The target is a cell division protein from Burkholderiales, possibly a single domain of it: MSAFGISSATAHAAIHPLLWRGSQLARANRPGLETGHPDLSRHLPGGGWPLGSLTELLLAQPGLGEMRLLLPALRQLPARRSIVLLHPPHAPCAQAWLAHRFPASQLLWIDPSQAADALWAAERILQHGSCGALLYWSARPPASALRRLHLAAQAGDTAFFMFRHADAARASSPSPLRLLLRPAGDHLSVTILKRRGPHHETPLLLPLAPPAPAFGSGQPSSEPRHAFVDQRLPDAAQPRRPEPALAG

The starting design is a 71-residue minibinder: DRDLPDSPPYVFLMRFIRAFRNAPSDPLDLSDDSRFKFRFSFEDTLYIYDLSRDDGEVTLRRREIRLDDDE

Predicted starting complex, target first:
Amino acid sequence: MSAFGISSATAHAAIHPLLWRGSQLARANRPGLETGHPDLSRHLPGGGWPLGSLTELLLAQPGLGEMRLLLPALRQLPARRSIVLLHPPHAPCAQAWLAHRFPASQLLWIDPSQAADALWAAERILQHGSCGALLYWSARPPASALRRLHLAAQAGDTAFFMFRHADAARASSPSPLRLLLRPAGDHLSVTILKRRGPHHETPLLLPLAPPAPAFGSGQPSSEPRHAFVDQRLPDAAQPRRPEPALAG
Amino acid sequence: DRDLPDSPPYVFLMRFIRAFRNAPSDPLDLSDDSRFKFRFSFEDTLYIYDLSRDDGEVTLRRREIRLDDDE
Repeated sequence: MSAFGISSATAHAAIHPLLWRGSQLARANRPGLETGHPDLSRHLPGGGWPLGSLTELLLAQPGLGEMRLLLPALRQLPARRSIVLLHPPHAPCAQAWLAHRFPASQLLWIDPSQAADALWAAERILQHGSCGALLYWSARPPASALRRLHLAAQAGDTAFFMFRHADAARASSPSPLRLLLRPAGDHLSVTILKRRGPHHETPLLLPLAPPAPAFGSGQPSSEPRHAFVDQRLPDAAQPRRPEPALAG
Repeated sequence: DRDLPDSPPYVFLMRFIRAFRNAPSDPLDLSDDSRFKFRFSFEDTLYIYDLSRDDGEVTLRRREIRLDDDE
């Protein structure tokens, strides 16, 4: 088998039917998380978002509707399984957006001071395996990080999404699922950059719900400490005198 | 331990802090001056944790903000 000669076999009776055959076997062994977008699901191996593996979402800047894209899948998670946001960008604030749509106890925001420490945290989260979804913003991760995190994800069934910069679309990756996201008005343009097969030539246009009103530009209410989820980490500069009585 | 509720974010956070305390310093994995900020809500309270390690010493700062206090 050569690197270029398997496309025909992959199209039908893939040389490894357990890996390449229709979504029936993938669903039986490791069912994915339903996307809530039938047009997207038809083009995903397994018919949904994979669990226990790295999914890459490539975009030039945050705030294109990627949270709205993931929302139907995230709503299917049991309330006991957290949605962890790791190293999110300062704006727009995905945690605030999700807080209007999920029980507050289901959301956990984690922001390391250094991007390298985010890798350690992501690996711990995935190996622990208790969270239902990990949303990890890593625009330009080291190539070795992708392999480590994909392996760590296999320890559990977390829905693992990494947001990378769009310029990675031409780079190789161990991820079995890579999507390029672009804005399209009130829709989101999604191009599937499949690792093992040809790219989907036509972008899918997914209709998304309108974005929530921006904090502070609409009707301001008695928001606790405007700095708290105000698109940034403003209250990080305001530590309380530590009485860290975590003696356990 | 603390009077912390048994909710998914708290259970995970306690395990994360334990792993952080016990992690060896390794420039390839976790830096000697690592810092993590956590934010999560439970009931009507926002919790902000600042977890840091510096020269082997681990510090946790905790801040609570009640979401219904600033009408």

The site combines a strand edge with a neighbouring nonpolar surface. The binder's first strand pairs with the target backbone at Trp109, Asp111 and Ser113, while its helix lies against target Leu108, Trp120, Ala121 and Ile125. A binder loop meets target Gln114 and Asp117. All structures and binding effects here are computed, not measured, and may be mistaken.

R2P leaves predicted binding about the same. Neither arginine nor proline holds a steady target contact from this N-terminal loop, and the starting design remains the running best.

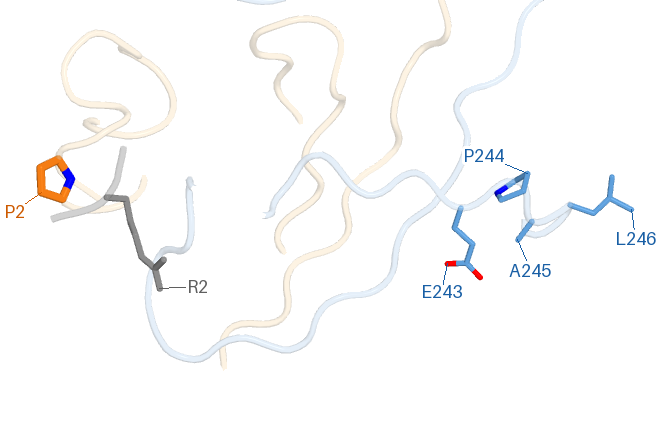
R2P near target Glu243 to Leu246, with the old side chain gray, the new one orange and target residues blue. These views use one predicted model apiece and draw its polar contacts as dashes; the text goes by what most predictions agree on, which may be fewer bonds.

L4V+D29Y+F36L is a much poorer predicted binder, with no reliable bound arrangement. In the running best, binder Leu4 has no steady partner, loop residue Asp29 forms a salt bridge with target Arg148, and first-strand Phe36 rests against target Pro112, Asp117, Trp120 and Ala121. Losing the charge or the ring could matter, but this mutant cannot separate them.

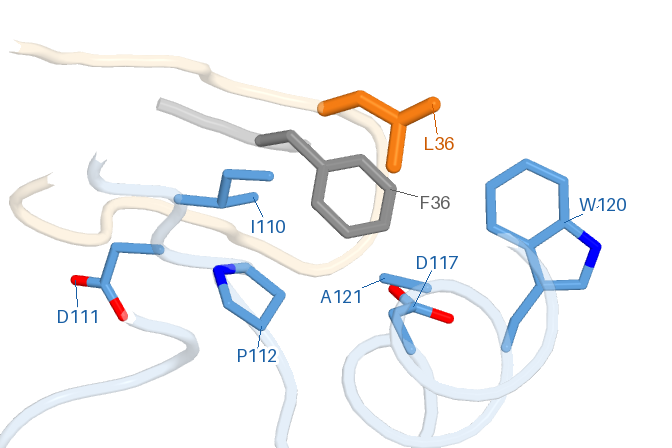
F36L, laid onto the earlier pose, with target Ile110 to Pro112, Asp117, Trp120 and Ala121.

R63Y gives a predicted gain and becomes the running best. Arg63, on the binder's third strand, sits near the like charge of target Arg225, whereas the neutral tyrosine lies against target Gln238 in a shifted pose. Relief of repulsion and the new packing may both contribute.

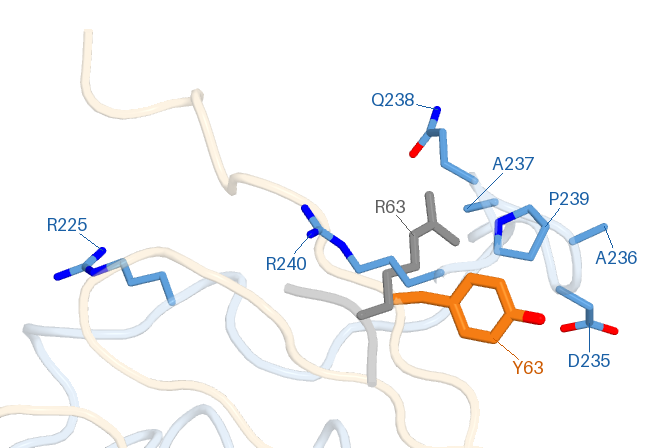
R63Y with target Arg225 and Asp235 to Arg240.

F16D+F36M+V58M is expected to be a far weaker binder, and no dependable pose emerges. Binder Phe16, on the helix, and Phe36 both cover target Trp120 and Ala121, while third-strand Val58 only grazes target Leu246. Placing a charge against that nonpolar surface while removing both rings is a likely cause.

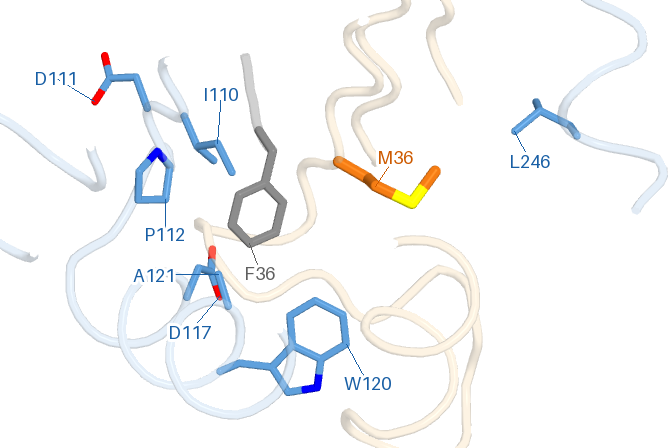
F36M, laid onto the earlier pose, with nearby target residues including Pro112, Trp120 and Ala121.

With R21W+S34K+I65W, predicted binding is essentially unchanged. Three marginal binder positions acquire packing: helix Trp21 against target Leu233 and Pro234, first-strand Lys34 against target Asp117 and Trp120, and third-strand Trp65 against target Pro224. The pose shifts, however, and binder Asp29 and Leu30 lose their contacts. Gains and losses may cancel, and the changes are not kept.

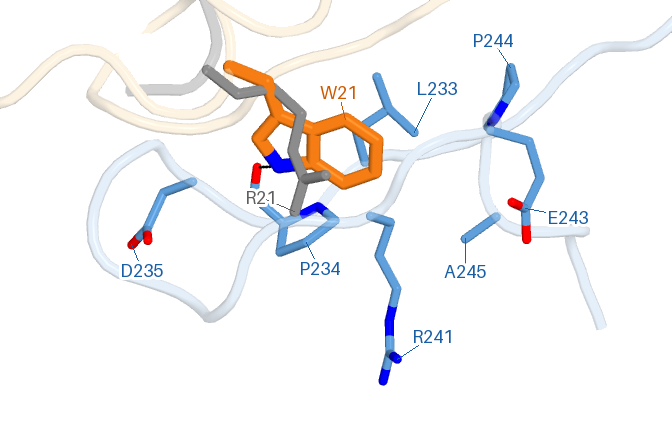
R21W, with the old binder laid onto the new pose, near target Leu233 to Asp235 and Glu243 to Ala245.

K37I+Y63E+E64R also makes little predicted difference. Binder position 37 keeps its hydrogen bond to target Asp111, as expected of a bond between backbones. On the third strand, Tyr63's packing against target Gln238 and Glu64's salt bridge to target Arg240 both disappear, suggesting that neither is essential.

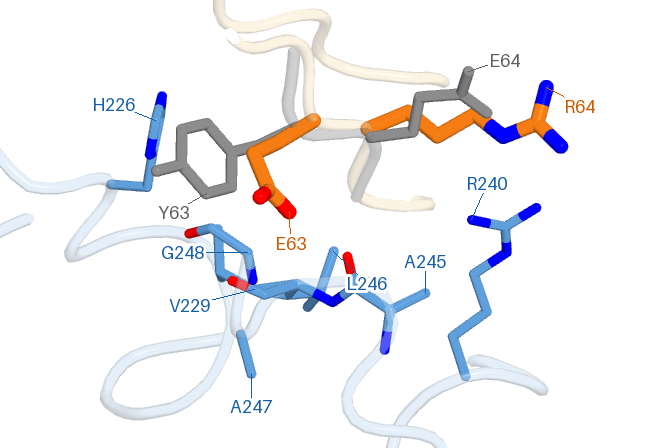
Y63E+E64R, with the old binder laid onto the new pose, near target His226, Val229, Arg240 and Ala245 to Gly248.

F36W is a poorer predicted binder. The tryptophan retains the phenylalanine's partners and also reaches target Ile110, with a shift in pose. Because this change stands alone, the loss belongs to position 36. The larger double ring probably fits less well, despite touching more of the target.

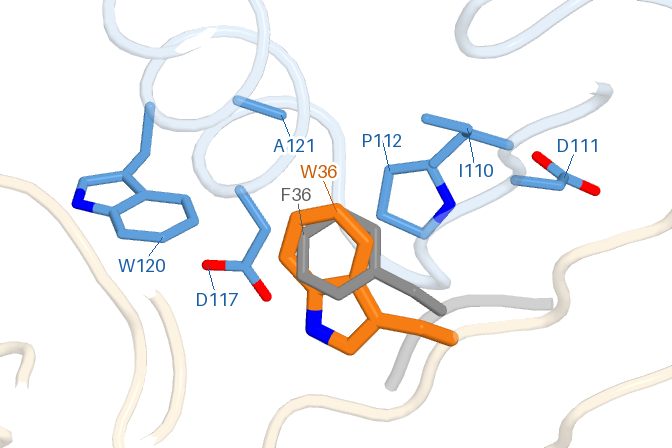
F36W, with the old binder laid onto the new pose, among target Ile110 to Pro112, Asp117, Trp120 and Ala121.

R15E+R21Y+F36H brings a large predicted loss and leaves the binder's placement uncertain. On the running best's helix, Arg15 lies against target His128 and Arg21 only brushes the target's C-terminus. Histidine at binder position 36 is smaller and more polar than phenylalanine and may suit the surface at target Trp120 poorly, although the charge reversal at 15 could also contribute.

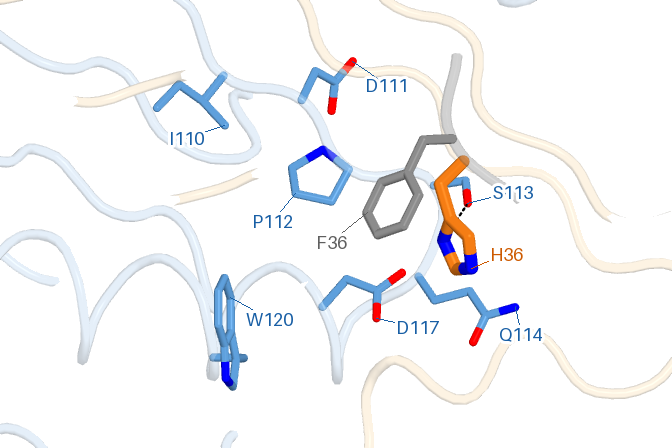
F36H with target Ile110 to Gln114, Asp117 and Trp120.

R18Y+D33K+L46R is expected to be a weaker binder. In the binder's loop, Asp33 hydrogen-bonds to target Gln114, and Lys33 does so through its backbone. Helix position 18 and second-strand position 46 have no steady target contact before or after. The contacts do not clearly account for the loss.

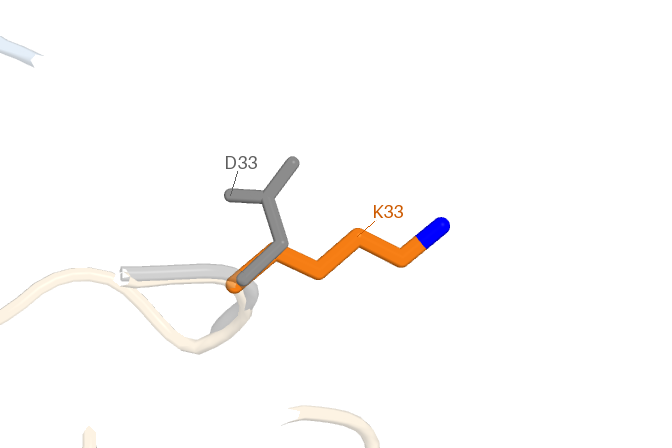
D33K, with the old binder laid onto the new pose and no target residue close enough to draw.

S34V produces no appreciable predicted change. Binder Ser34 only skims target Ser113 and Asp117, while valine packs against Asp117. A nonpolar group probably has little to gain beside a carboxylate, and serine stays.

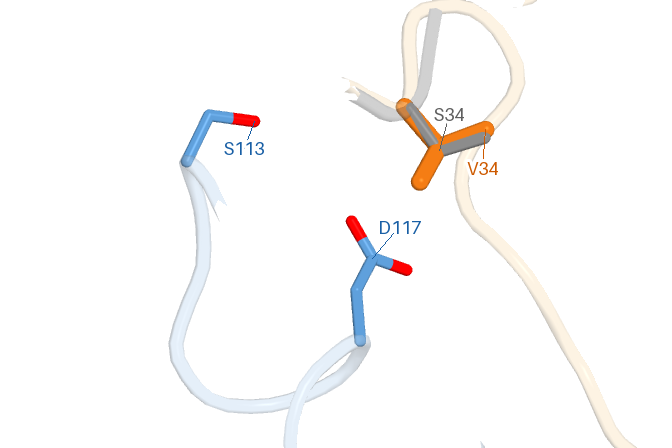
S34V, with the old binder laid onto the new pose, beside target Ser113 and Asp117.

F36Y+R39F+D69S is predicted to bind about as well as the running best. Binder Tyr36 keeps the packing against target Pro112, Asp117 and Ala121, gives up Trp120, and hydrogen-bonds to the Asp117 backbone. First-strand Phe39 preserves the arginine's backbone pairing and packing with target Trp109 but loses target Phe228; loop position 69 remains without a steady partner. A six-membered ring thus appears to suit position 36, though none of these changes is kept.

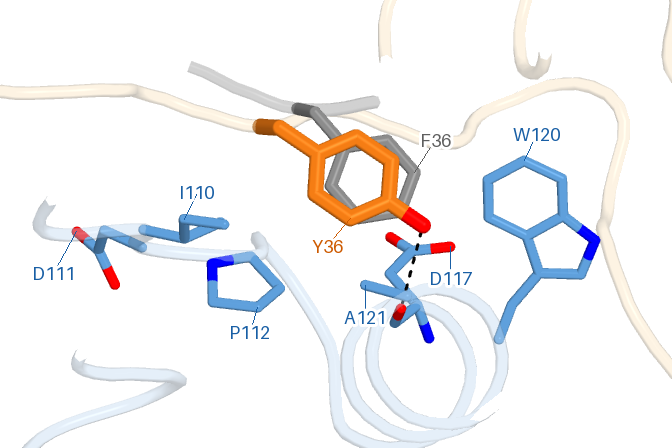
F36Y with target Ile110 to Pro112, Asp117, Trp120 and Ala121.

F40L+L46V+L60F is a far poorer predicted binder. First-strand Leu40 still touches target Leu108, as Phe40 does. Binder position 46 has no steady target contact either way, and third-strand position 60 loses only a glancing approach to target Glu243 and Ala245. These small differences leave the loss unexplained, though thinner cover of Leu108 or disturbed packing within the binder is possible.

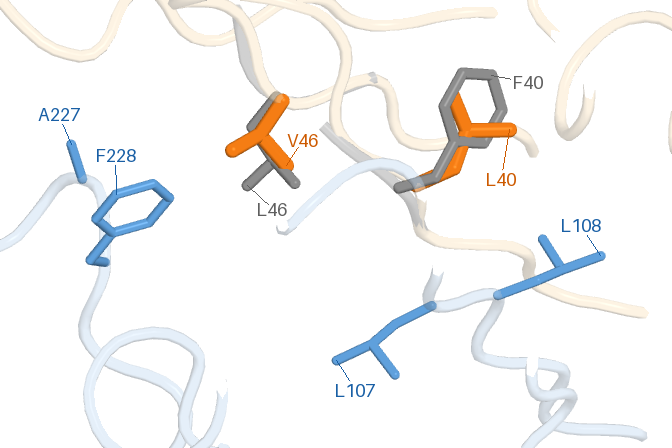
F40L+L46V, with the old binder laid onto the new pose, near target Leu107, Leu108, Ala227 and Phe228.

F12L+L30P+S31N is a better predicted binder and becomes the running best. On the helix, Phe12 contacts target Leu108, Ile110 and Ile125, whereas Leu12 contacts Leu108 and Cys131. In the loop, Pro30 gives up the leucine's packing against target Asp117 and Trp120, and Asn31 lacks the serine's hydrogen bonds to target Gln114 and Asp117. Binder Ser34 now bonds to Asp117, Asp33 reaches Gln114 through its backbone, and Asp29 loses its salt bridge. Proline may favor a loop shape that seats the adjoining strand better, but no change is tested alone.

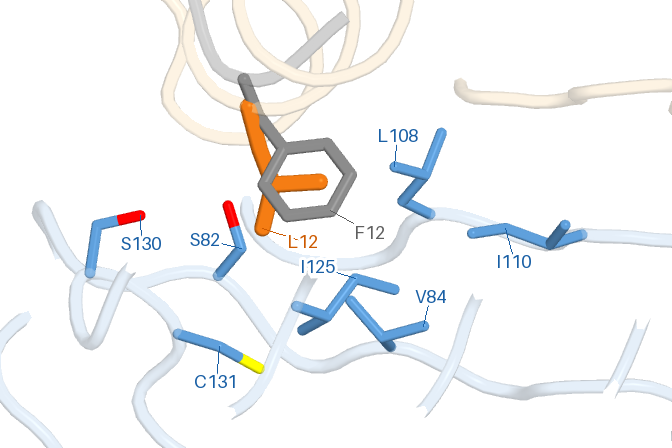
F12L with target residues including Leu108, Ile110, Ile125 and Cys131.

For R35F+Y63I+L67N, the predicted loss is large, and the complex has no trustworthy pose. In the running best, first-strand Arg35 bonds through its backbone to target Ser113 and Asp117, while binder Tyr63 and loop residue Leu67 have no steady partner. Phenylalanine could in principle keep those bonds, so the contacts give no clear explanation. Removing a positive charge near target Asp117 is one possibility.

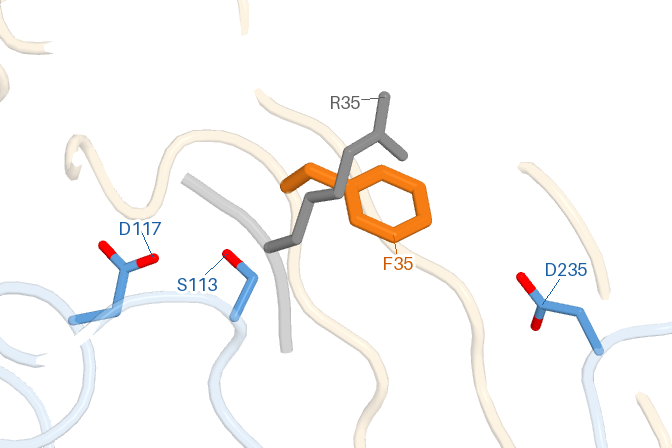
R35F, laid onto the earlier pose, with target Ser113, Asp117 and Asp235.

L12F+N22A+S41V leaves predicted binding roughly level and is not kept. The restored binder Phe12 adds target Val84 and Ile125 to the leucine's partners, while binder Ser34 loses its bond to target Asp117. Helix position 22 has no steady contact either way, and first-strand position 41 stays marginal near target Ala104 and Ser105. Position 12 seems to accept either hydrophobic residue, which points tentatively to the loop changes as the source of the earlier gain.

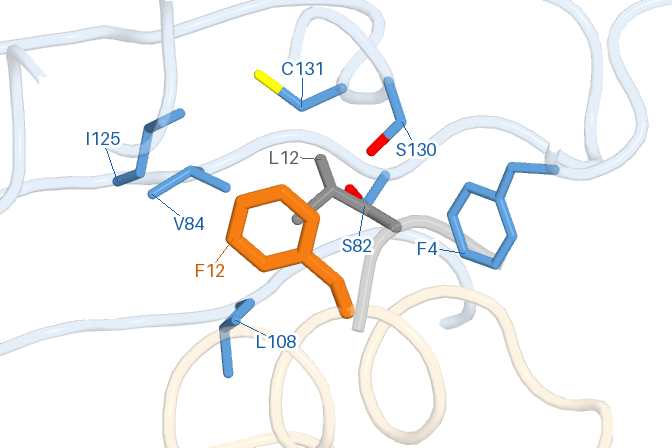
L12F with target residues including Val84, Leu108, Ile125 and Cys131.

The best design overall carries F12L+L30P+S31N+R63Y. It is expected to be a much stronger binder than the start, and its interface is modelled with confidence.

Its sequence is: DRDLPDSPPYVLLMRFIRAFRNAPSDPLDPNDDSRFKFRFSFEDTLYIYDLSRDDGEVTLRRYEIRLDDDE

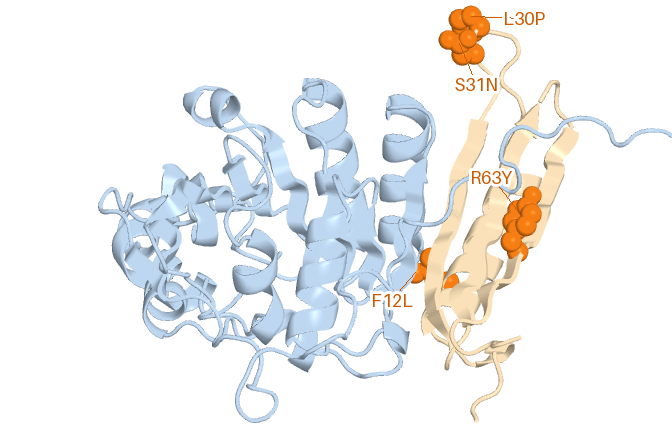
The final complex, with the target pale blue, the binder pale orange and side chains that differ from the start as orange spheres.

The predictions favor a binder that pairs a strand with the target's edge and covers the adjacent nonpolar surface. Binder positions 35, 37 and 39 bond through their backbones to target Ser113, Asp111 and Trp109. Positions 37 and 39 tolerate hydrophobic replacements in the combinations tried, although the final Arg39 adds a salt bridge to target Asp111; arginine is the safer choice at 35.

Binder position 36 is best served by phenylalanine, with tyrosine apparently tolerated. Tryptophan there is a predicted loss, and leucine, methionine and histidine appear only in mutants with large predicted losses. Binder Phe16 and Phe20 cover target Trp120, while Phe38, Phe40 and a leucine or phenylalanine at 12 cover target Leu108. Binder Pro8 and Pro9 extend the packing to target Ser82 and Ser105 to Leu108.

Near target Gln114 and Asp117, the predictions favor the loop containing binder Pro30 and Asn31, with hydrogen bonds supplied from positions 33 to 35. They disfavor arginine at binder position 63, near target Arg225, and caution against placing charge on the nonpolar face or shrinking the rings at 16, 36 and 40. Extra peripheral contacts bring no dependable predicted gain.